An exposed tryptophan lies on the β-sheet of small ribosomal subunit protein bS6 from Chloroflexota, the target here, with arginines and a tyrosine-bearing loop nearby. An 81-residue minibinder is modelled against this surface. Every structure and outcome described below is a computed prediction, with no measurement behind it.

Target sequence: MREYELTFIVSPSGEEDQLQATIERVSRLVAGVEGEVTDVQPWGRRRLAYPIRHQRDGYFVTLRLRCRAQATAEIERALGLTEEVLRHLLVRWEAA

Starting binder sequence: MSEEEKIFKEKAKKILEILKEKYGENVLKFPEPDDMFSAIIPKVQIELALPREDPEHVTFNYKGQFYEATFEEFEEIVKNN

The two are predicted to dock like this:
Amino acid sequence: MREYELTFIVSPSGEEDQLQATIERVSRLVAGVEGEVTDVQPWGRRRLAYPIRHQRDGYFVTLRLRCRAQATAEIERALGLTEEVLRHLLVRWEAA
Amino acid sequence: MSEEEKIFKEKAKKILEILKEKYGENVLKFPEPDDMFSAIIPKVQIELALPREDPEHVTFNYKGQFYEATFEEFEEIVKNN
Repeated sequence: MREYELTFIVSPSGEEDQLQATIERVSRLVAGVEGEVTDVQPWGRRRLAYPIRHQRDGYFVTLRLRCRAQATAEIERALGLTEEVLRHLLVRWEAA
Repeated sequence: MSEEEKIFKEKAKKILEILKEKYGENVLKFPEPDDMFSAIIPKVQIELALPREDPEHVTFNYKGQFYEATFEEFEEIVKNN
């Protein structure tokens, strides 16, 4: 098991609870590959540095998660298919 | 490749080099064909981009604020955190 940091941007075009619902859906994706989300750090709603799919704002969140290294490709694939997730970055987490 | 595109890519490379020098392994780029066009630094919660239509500026969000500034101004804003 290794620790990873997942940052993703959620579309603001849903209801106010869309961020929380999306975090829960992403957590289920992670659980589906026998991973675990260990921390959730929302950044808040921010104007995007550049527009993505005609959205000018987005909800940013960073998760800390633990999973097998082999599961990261499936997590990235599933995130790419999650419509409300505008962008995502998954990297190995390092304490320093 | 047009002269404008060459200038854009050269500036993007310089910006990414400076960011990596300052933040090291904590500078993440989006996985795109020209991934040096945007970067994210989760430890300080910054998203930064270099607009193609205005290469004299960078755009970024920092602590809930949106900025359009030169890269030198970006460095001062973040430094004066």

Initially, the binder's Ile40 and Gln45 rest on the target's Trp43, and its Leu28 and Phe30 on the target's Leu89. Binder residues Glu47, Ala49, Thr59 and Phe66 meet the target segment from Arg47 to Tyr50. Each candidate carries mutations in the binder and is compared with the template, the best design up to that point.

The first candidate combines Lys29→Glu, at a loop position with no steady target contact, and Ile46→Met, at a strand position that grazes the target's Trp43. The pair is predicted to be advantageous and enters the template. Glu29 brushes the target's Leu89, Met46 still grazes Trp43, and the binder's Pro42 now meets the target's Glu5. These small changes do not reveal which mutation helps.

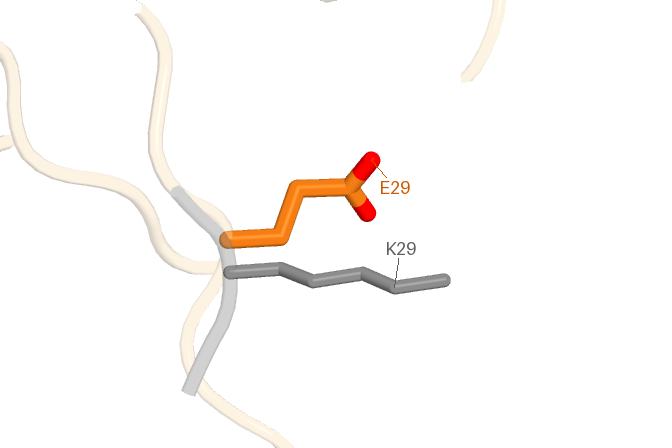
Lys29→Glu, with the old side chain gray and the new one orange; target residues, blue in the close-ups, are too distant to appear here. Each close-up shows one of several predicted models, with close polar atoms joined by dashes; the discussion ignores those that don't recur across predictions.

Glu32→Gly and Glu47→Val remove two carboxylates. Glu32 hydrogen-bonds to the target's Tyr50 and forms a salt bridge with its Arg87, while Glu47 lies against the target's Ala49 and Phe60 and hydrogen-bonds to that alanine's backbone. The combination is predicted to be damaging. Gly32 only skims Tyr50, Val47 keeps just Phe60, and the binder's Thr59 also loses its bond to the Ala49 backbone. Lost polar contacts at either position could be responsible.

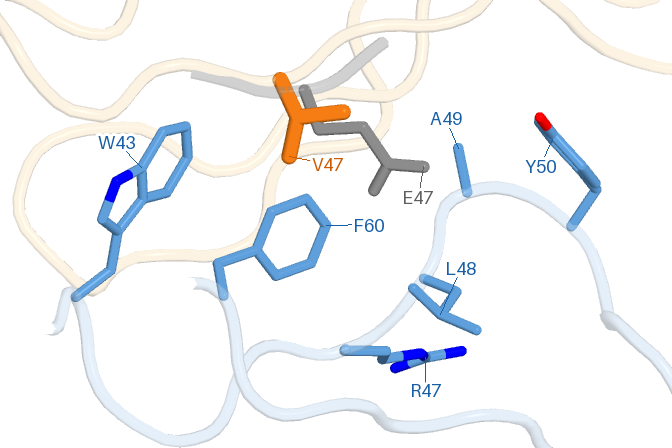
Glu47→Val beside the target's Trp43, Ala49, Tyr50 and Phe60.

Gln45→Lys comes with Gly64→Ala. Gln45 rests on the target's Trp43 and hydrogen-bonds to its Arg46 through both backbone and side chain, whereas Gly64 hardly reaches Arg46. The pair is predicted to be tolerated, with no clear gain, so the template stays. Lys45 preserves the packing and the backbone bond, and Ala64 remains peripheral. New hydrogen bonds from the binder's Ser38 and Glu53 to the target's Arg87 and Tyr50 may offset the lost side-chain bond.

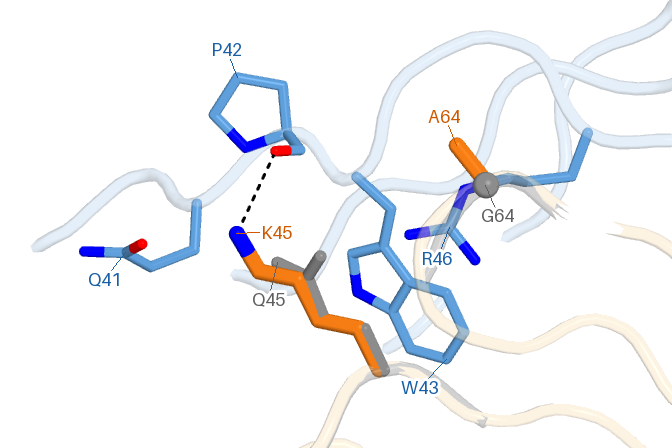
Gln45→Lys and Gly64→Ala near the target's Trp43 and Arg46.

Phe66→Leu replaces an aromatic ring that lies against the target's Arg47. The mutation is predicted to be damaging. Leucine still reaches Arg47, but the binder's Thr59 loses its hydrogen bond to the target's Ala49. A flat ring probably suits arginine better, since it permits stacking and cation–π attraction.

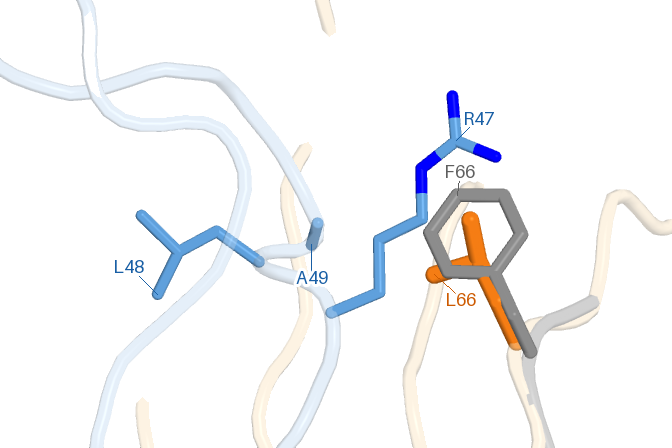
Phe66→Leu beside the target's Arg47, Leu48 and Ala49.

Gln45→Met removes the amide from the residue contacting the target's Trp43 and Arg46. It is predicted to be tolerated, without displacing the template. Methionine keeps the tryptophan packing and the backbone bond to Arg46, and the binder's Asn61 picks up a hydrogen bond to that arginine, perhaps compensating for the amide.

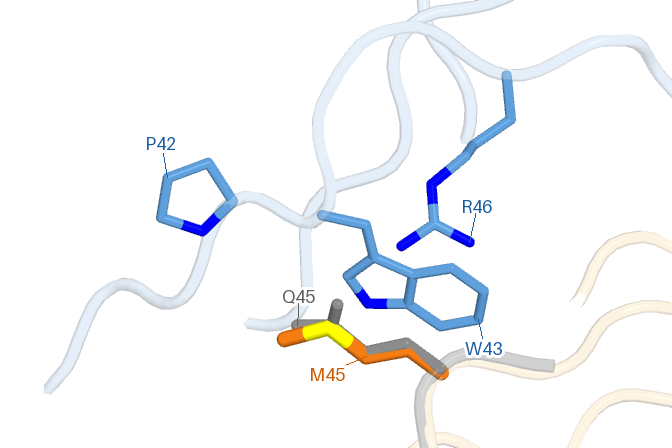
Gln45→Met beside the target's Pro42, Trp43 and Arg46.

Glu68→Pro alters a strand residue with no steady target contact. This candidate is predicted to be damaging. Proline makes no contact either, and the binder's Asn61 comes away from the target's Arg46. Lacking a backbone NH, proline may distort the strand that also carries Phe66.

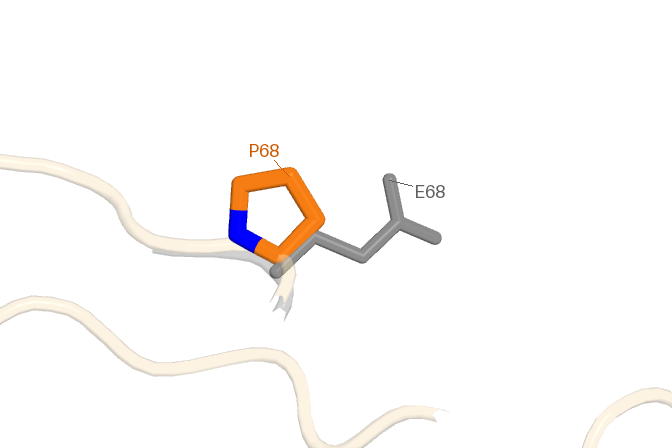
Glu68→Pro, with no target residue near enough to draw.

Leu28→Lys places a charge on a loop residue that sits against the target's Leu89 and Val91. The mutation is predicted to be advantageous and is carried forward. Lys28 retains only Val91. Elsewhere, the binder's Ser38 hydrogen-bonds to the target's Arg87 as the Glu32 salt bridge disappears, and its Pro42 reaches the target's Thr62. Lysine may suit this spot because its hydrocarbon stem can cover valine while its charge lies near the target's Glu5.

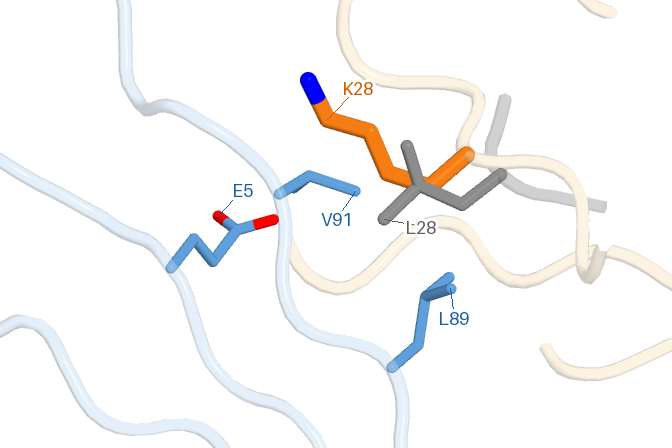
Leu28→Lys with the target's Glu5, Leu89 and Val91.

Ser38→Met and Ala49→Leu enlarge two small strand residues, which respectively hydrogen-bond to the target's Arg87 and touch the target's own Ala49. Together they are predicted to be severely damaging. Met38 lies against Arg87 without the hydrogen bond, and Leu49 extends to the target's Tyr50. The binder's Ile40 leaves the target's Trp43, and its Gln45 loses the backbone bond to Arg46, suggesting that added bulk at one or both positions pushes the surfaces apart.

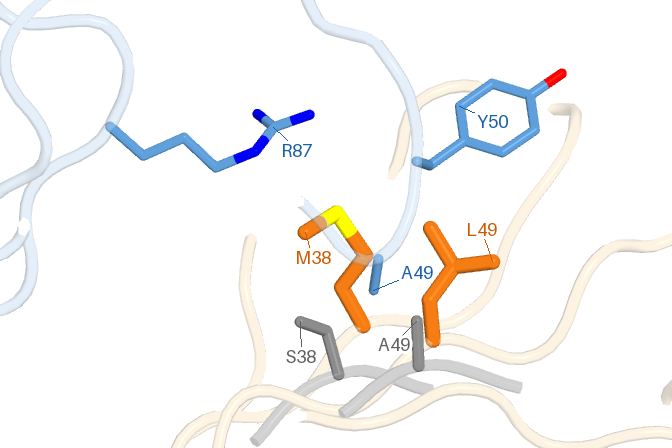
Ala49→Leu and Ser38→Met with the target's Ala49, Tyr50 and Arg87.

Phe60→Leu and Phe66→Gly remove two binder rings, the former scarcely touching the target's Ala49 and the latter covering its Arg47. The pair is predicted to be highly damaging. Neither replacement holds a target contact, and the binder's Thr59 again loses its hydrogen bond. Uncovering Arg47 is a likely cause, though the binder's own fold may also suffer.

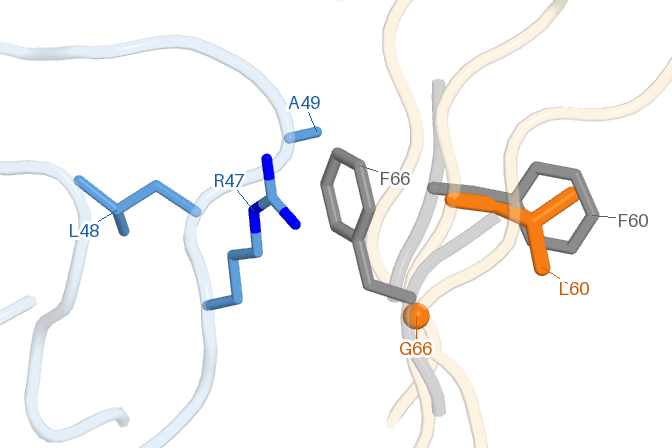
Phe66→Gly and Phe60→Leu near the target's Arg47, Leu48 and Ala49.

Gln45→Met recurs, now in the template containing Lys28, where glutamine still contacts the target's Trp43 and Arg46. Here it is predicted to be damaging. Methionine keeps the tryptophan packing but loses the backbone bond as well as the side-chain bond to Arg46. Replacing glutamine thus seems acceptable only while the backbone link survives, and that depends on the rest of the design.

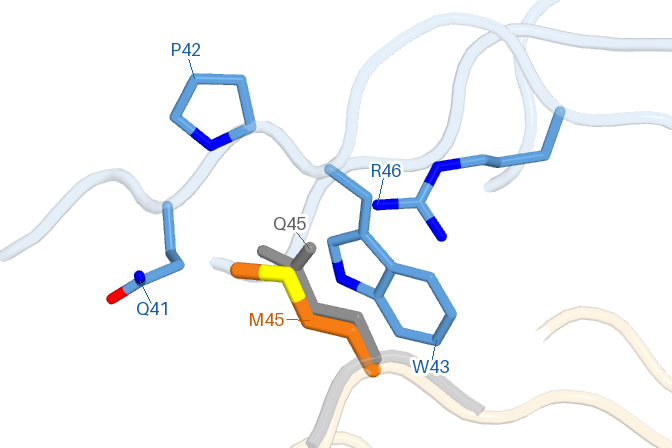
Gln45→Met with the target's Gln41, Pro42, Trp43 and Arg46.

Phe30→Lys and Pro33→Glu change a loop in which Phe30 covers the target's Arg87 and Leu89 and Pro33 just brushes Arg87. The result is predicted to be severely damaging. Lys30 stays against Arg87 and hydrogen-bonds to the target's His88 backbone but abandons Leu89, while Glu33 has no steady partner. The binder's Pro42 also loses its packing. Like-charge repulsion, lost hydrophobic cover and a looser loop could all contribute.

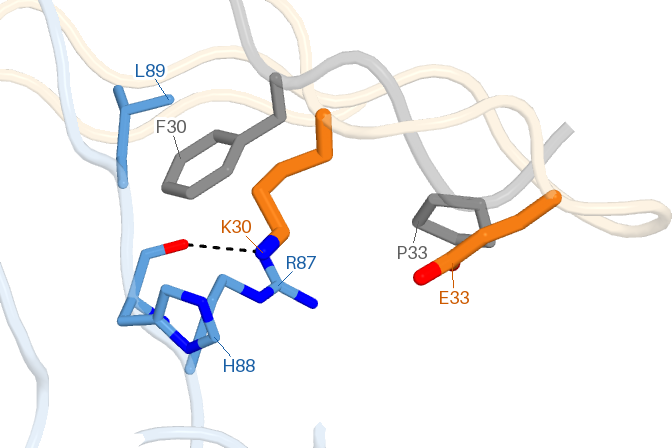
Phe30→Lys and Pro33→Glu near the target's Arg87, His88 and Leu89.

Lys13→Glu, in the binder's helix, accompanies Ala39→Val in its first strand; neither original residue steadily touches the target. The pair is predicted to be advantageous and joins the template. The new residues make no contact either, while Ile40 slips off the target's Leu89 and Gln45 loses its backbone bond to the target's Arg46. The contacts do not explain the gain, although valine's preference for strands might steady the fold.

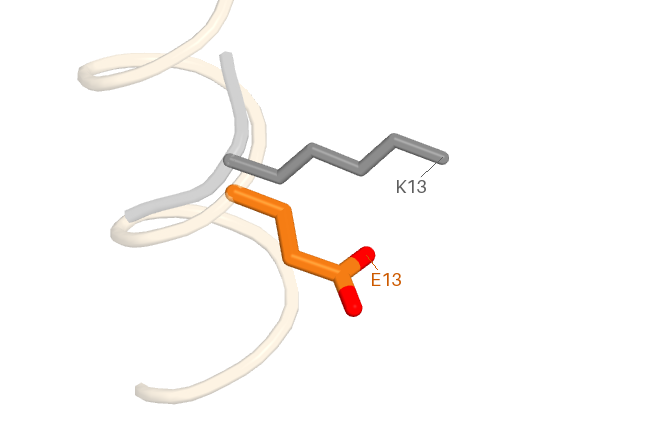
Lys13→Glu, too far from the target for any of its residues to appear.

Phe66→Met substitutes a flexible chain for the ring on the target's Arg47. This is predicted to be strongly damaging. Methionine maintains contact with Arg47, but the bond between the binder's Thr59 and the target's Ala49 disappears. As with leucine, hydrophobicity alone appears insufficient.

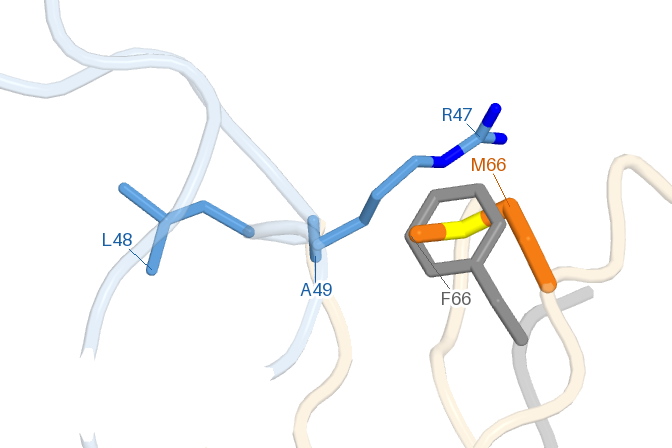
Phe66→Met beside the target's Arg47, Leu48 and Ala49.

Glu47→Ser shortens the residue that contacts the target's Phe60 and hydrogen-bonds to its Ala49 backbone. The candidate is predicted to be damaging. Like valine, serine keeps only Phe60, which the binder's Ile40 now touches too. It is presumably too short to reach the backbone, and it lacks glutamate's charge.

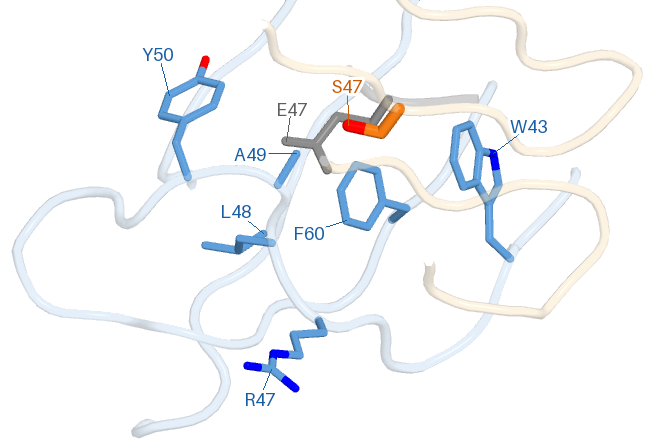
Glu47→Ser among the target's Trp43, Ala49, Tyr50 and Phe60.

Met36→Asn and Phe66→Tyr add polarity to residues resting on the target's Tyr50 and Arg47, respectively. The combination is predicted to be damaging. Both contacts persist and Asn36 adds a hydrogen bond to Tyr50, though the binder's Ala49 loses touch with that ring. The cost could come from poorer hydrophobic cover of Tyr50 or from the added hydroxyl at position 66.

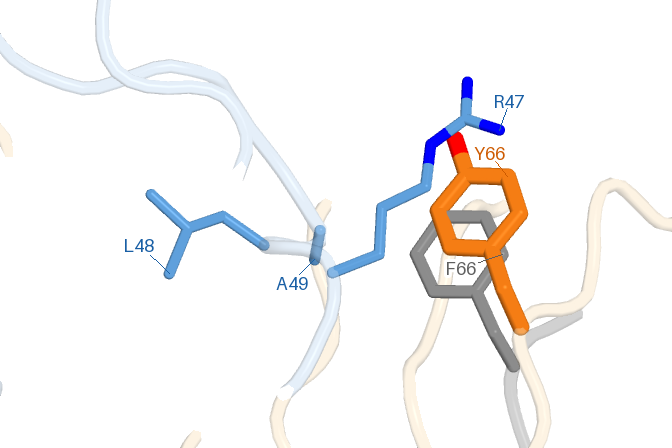
Phe66→Tyr beside the target's Arg47, Leu48 and Ala49.

Met36→Leu is paired with Pro42→Arg. Met36 lies on the target's Tyr50, and Pro42 on its Glu5 and Thr62. These mutations are predicted to be advantageous and are adopted. Leu36 stays on Tyr50. Arg42 keeps proline's contacts, forms a salt bridge with Glu5, reaches the target's Trp93, and hydrogen-bonds through its backbone to the target's Gln41 and through its side chain to the Glu94 backbone. The binder's Lys28 also engages the target's Glu5 and Arg92 backbone, although Thr59 loses its hydrogen bond. This network points to arginine as the likelier contributor, but neither mutation is tested alone.

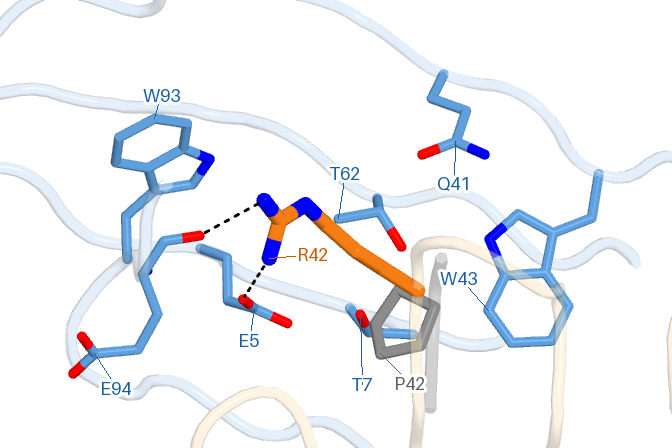
Pro42→Arg among the target's Glu5, Gln41, Thr62, Trp93 and Glu94.

Glu47→Gln neutralizes a residue that now touches the target's Trp43, Ala49 and Phe60 and hydrogen-bonds to the Ala49 backbone. The mutation is predicted to be severely damaging, and no reliable bound arrangement emerges, so its contacts cannot be assessed. Because glutamine is nearly the same size, the carboxylate itself probably matters, as a strong hydrogen-bond acceptor on an arginine-rich surface.

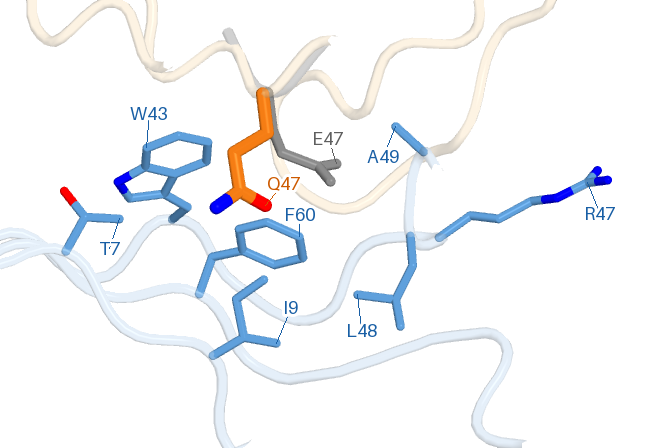
Glu47→Gln, overlaid on the template's pose, near the target's Trp43, Arg47, Ala49 and Phe60.

The best design overall is the template carrying Lys13→Glu, Leu28→Lys, Lys29→Glu, Met36→Leu, Ala39→Val, Pro42→Arg and Ile46→Met. It is predicted to be far better than the starting design, with a confidently modelled interface.

Final binder sequence: MSEEEKIFKEKAEKILEILKEKYGENVKEFPEPDDLFSVIIRKVQMELALPREDPEHVTFNYKGQFYEATFEEFEEIVKNN

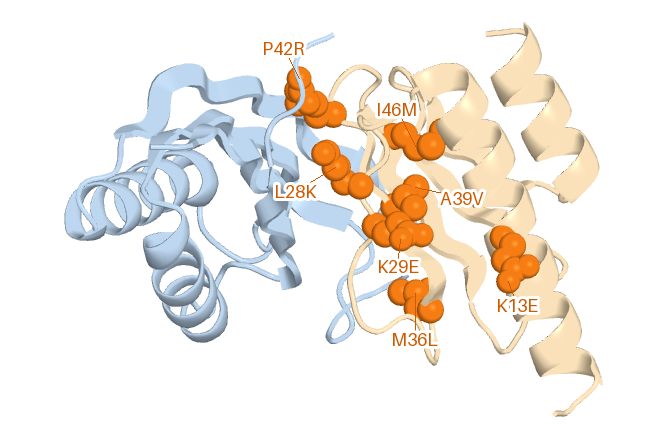
The final complex, with the target pale blue, the binder pale orange and the side chains that differ from the start as orange spheres.

For this target, the predictions most clearly favor binder Glu47, bonded to the target's Ala49 backbone, and binder Phe66, lying against the target's Arg47. They also favor long, positively charged side chains at binder positions 28 and 42, facing the target's Glu5 and Glu94. With less direct evidence, they support hydrophobic residues at positions 30, 36 and 40 to cover the target's Leu89, Tyr50 and Trp43, and small residues at 38 and 49. Glutamine is the safest choice at position 45, where it spans the target's Trp43 and Arg46. The changes to avoid are shortening or neutralizing Glu47, removing the ring at 66 and placing proline at 68, and probably also adding bulk at 38 and 49 or lysine at 30.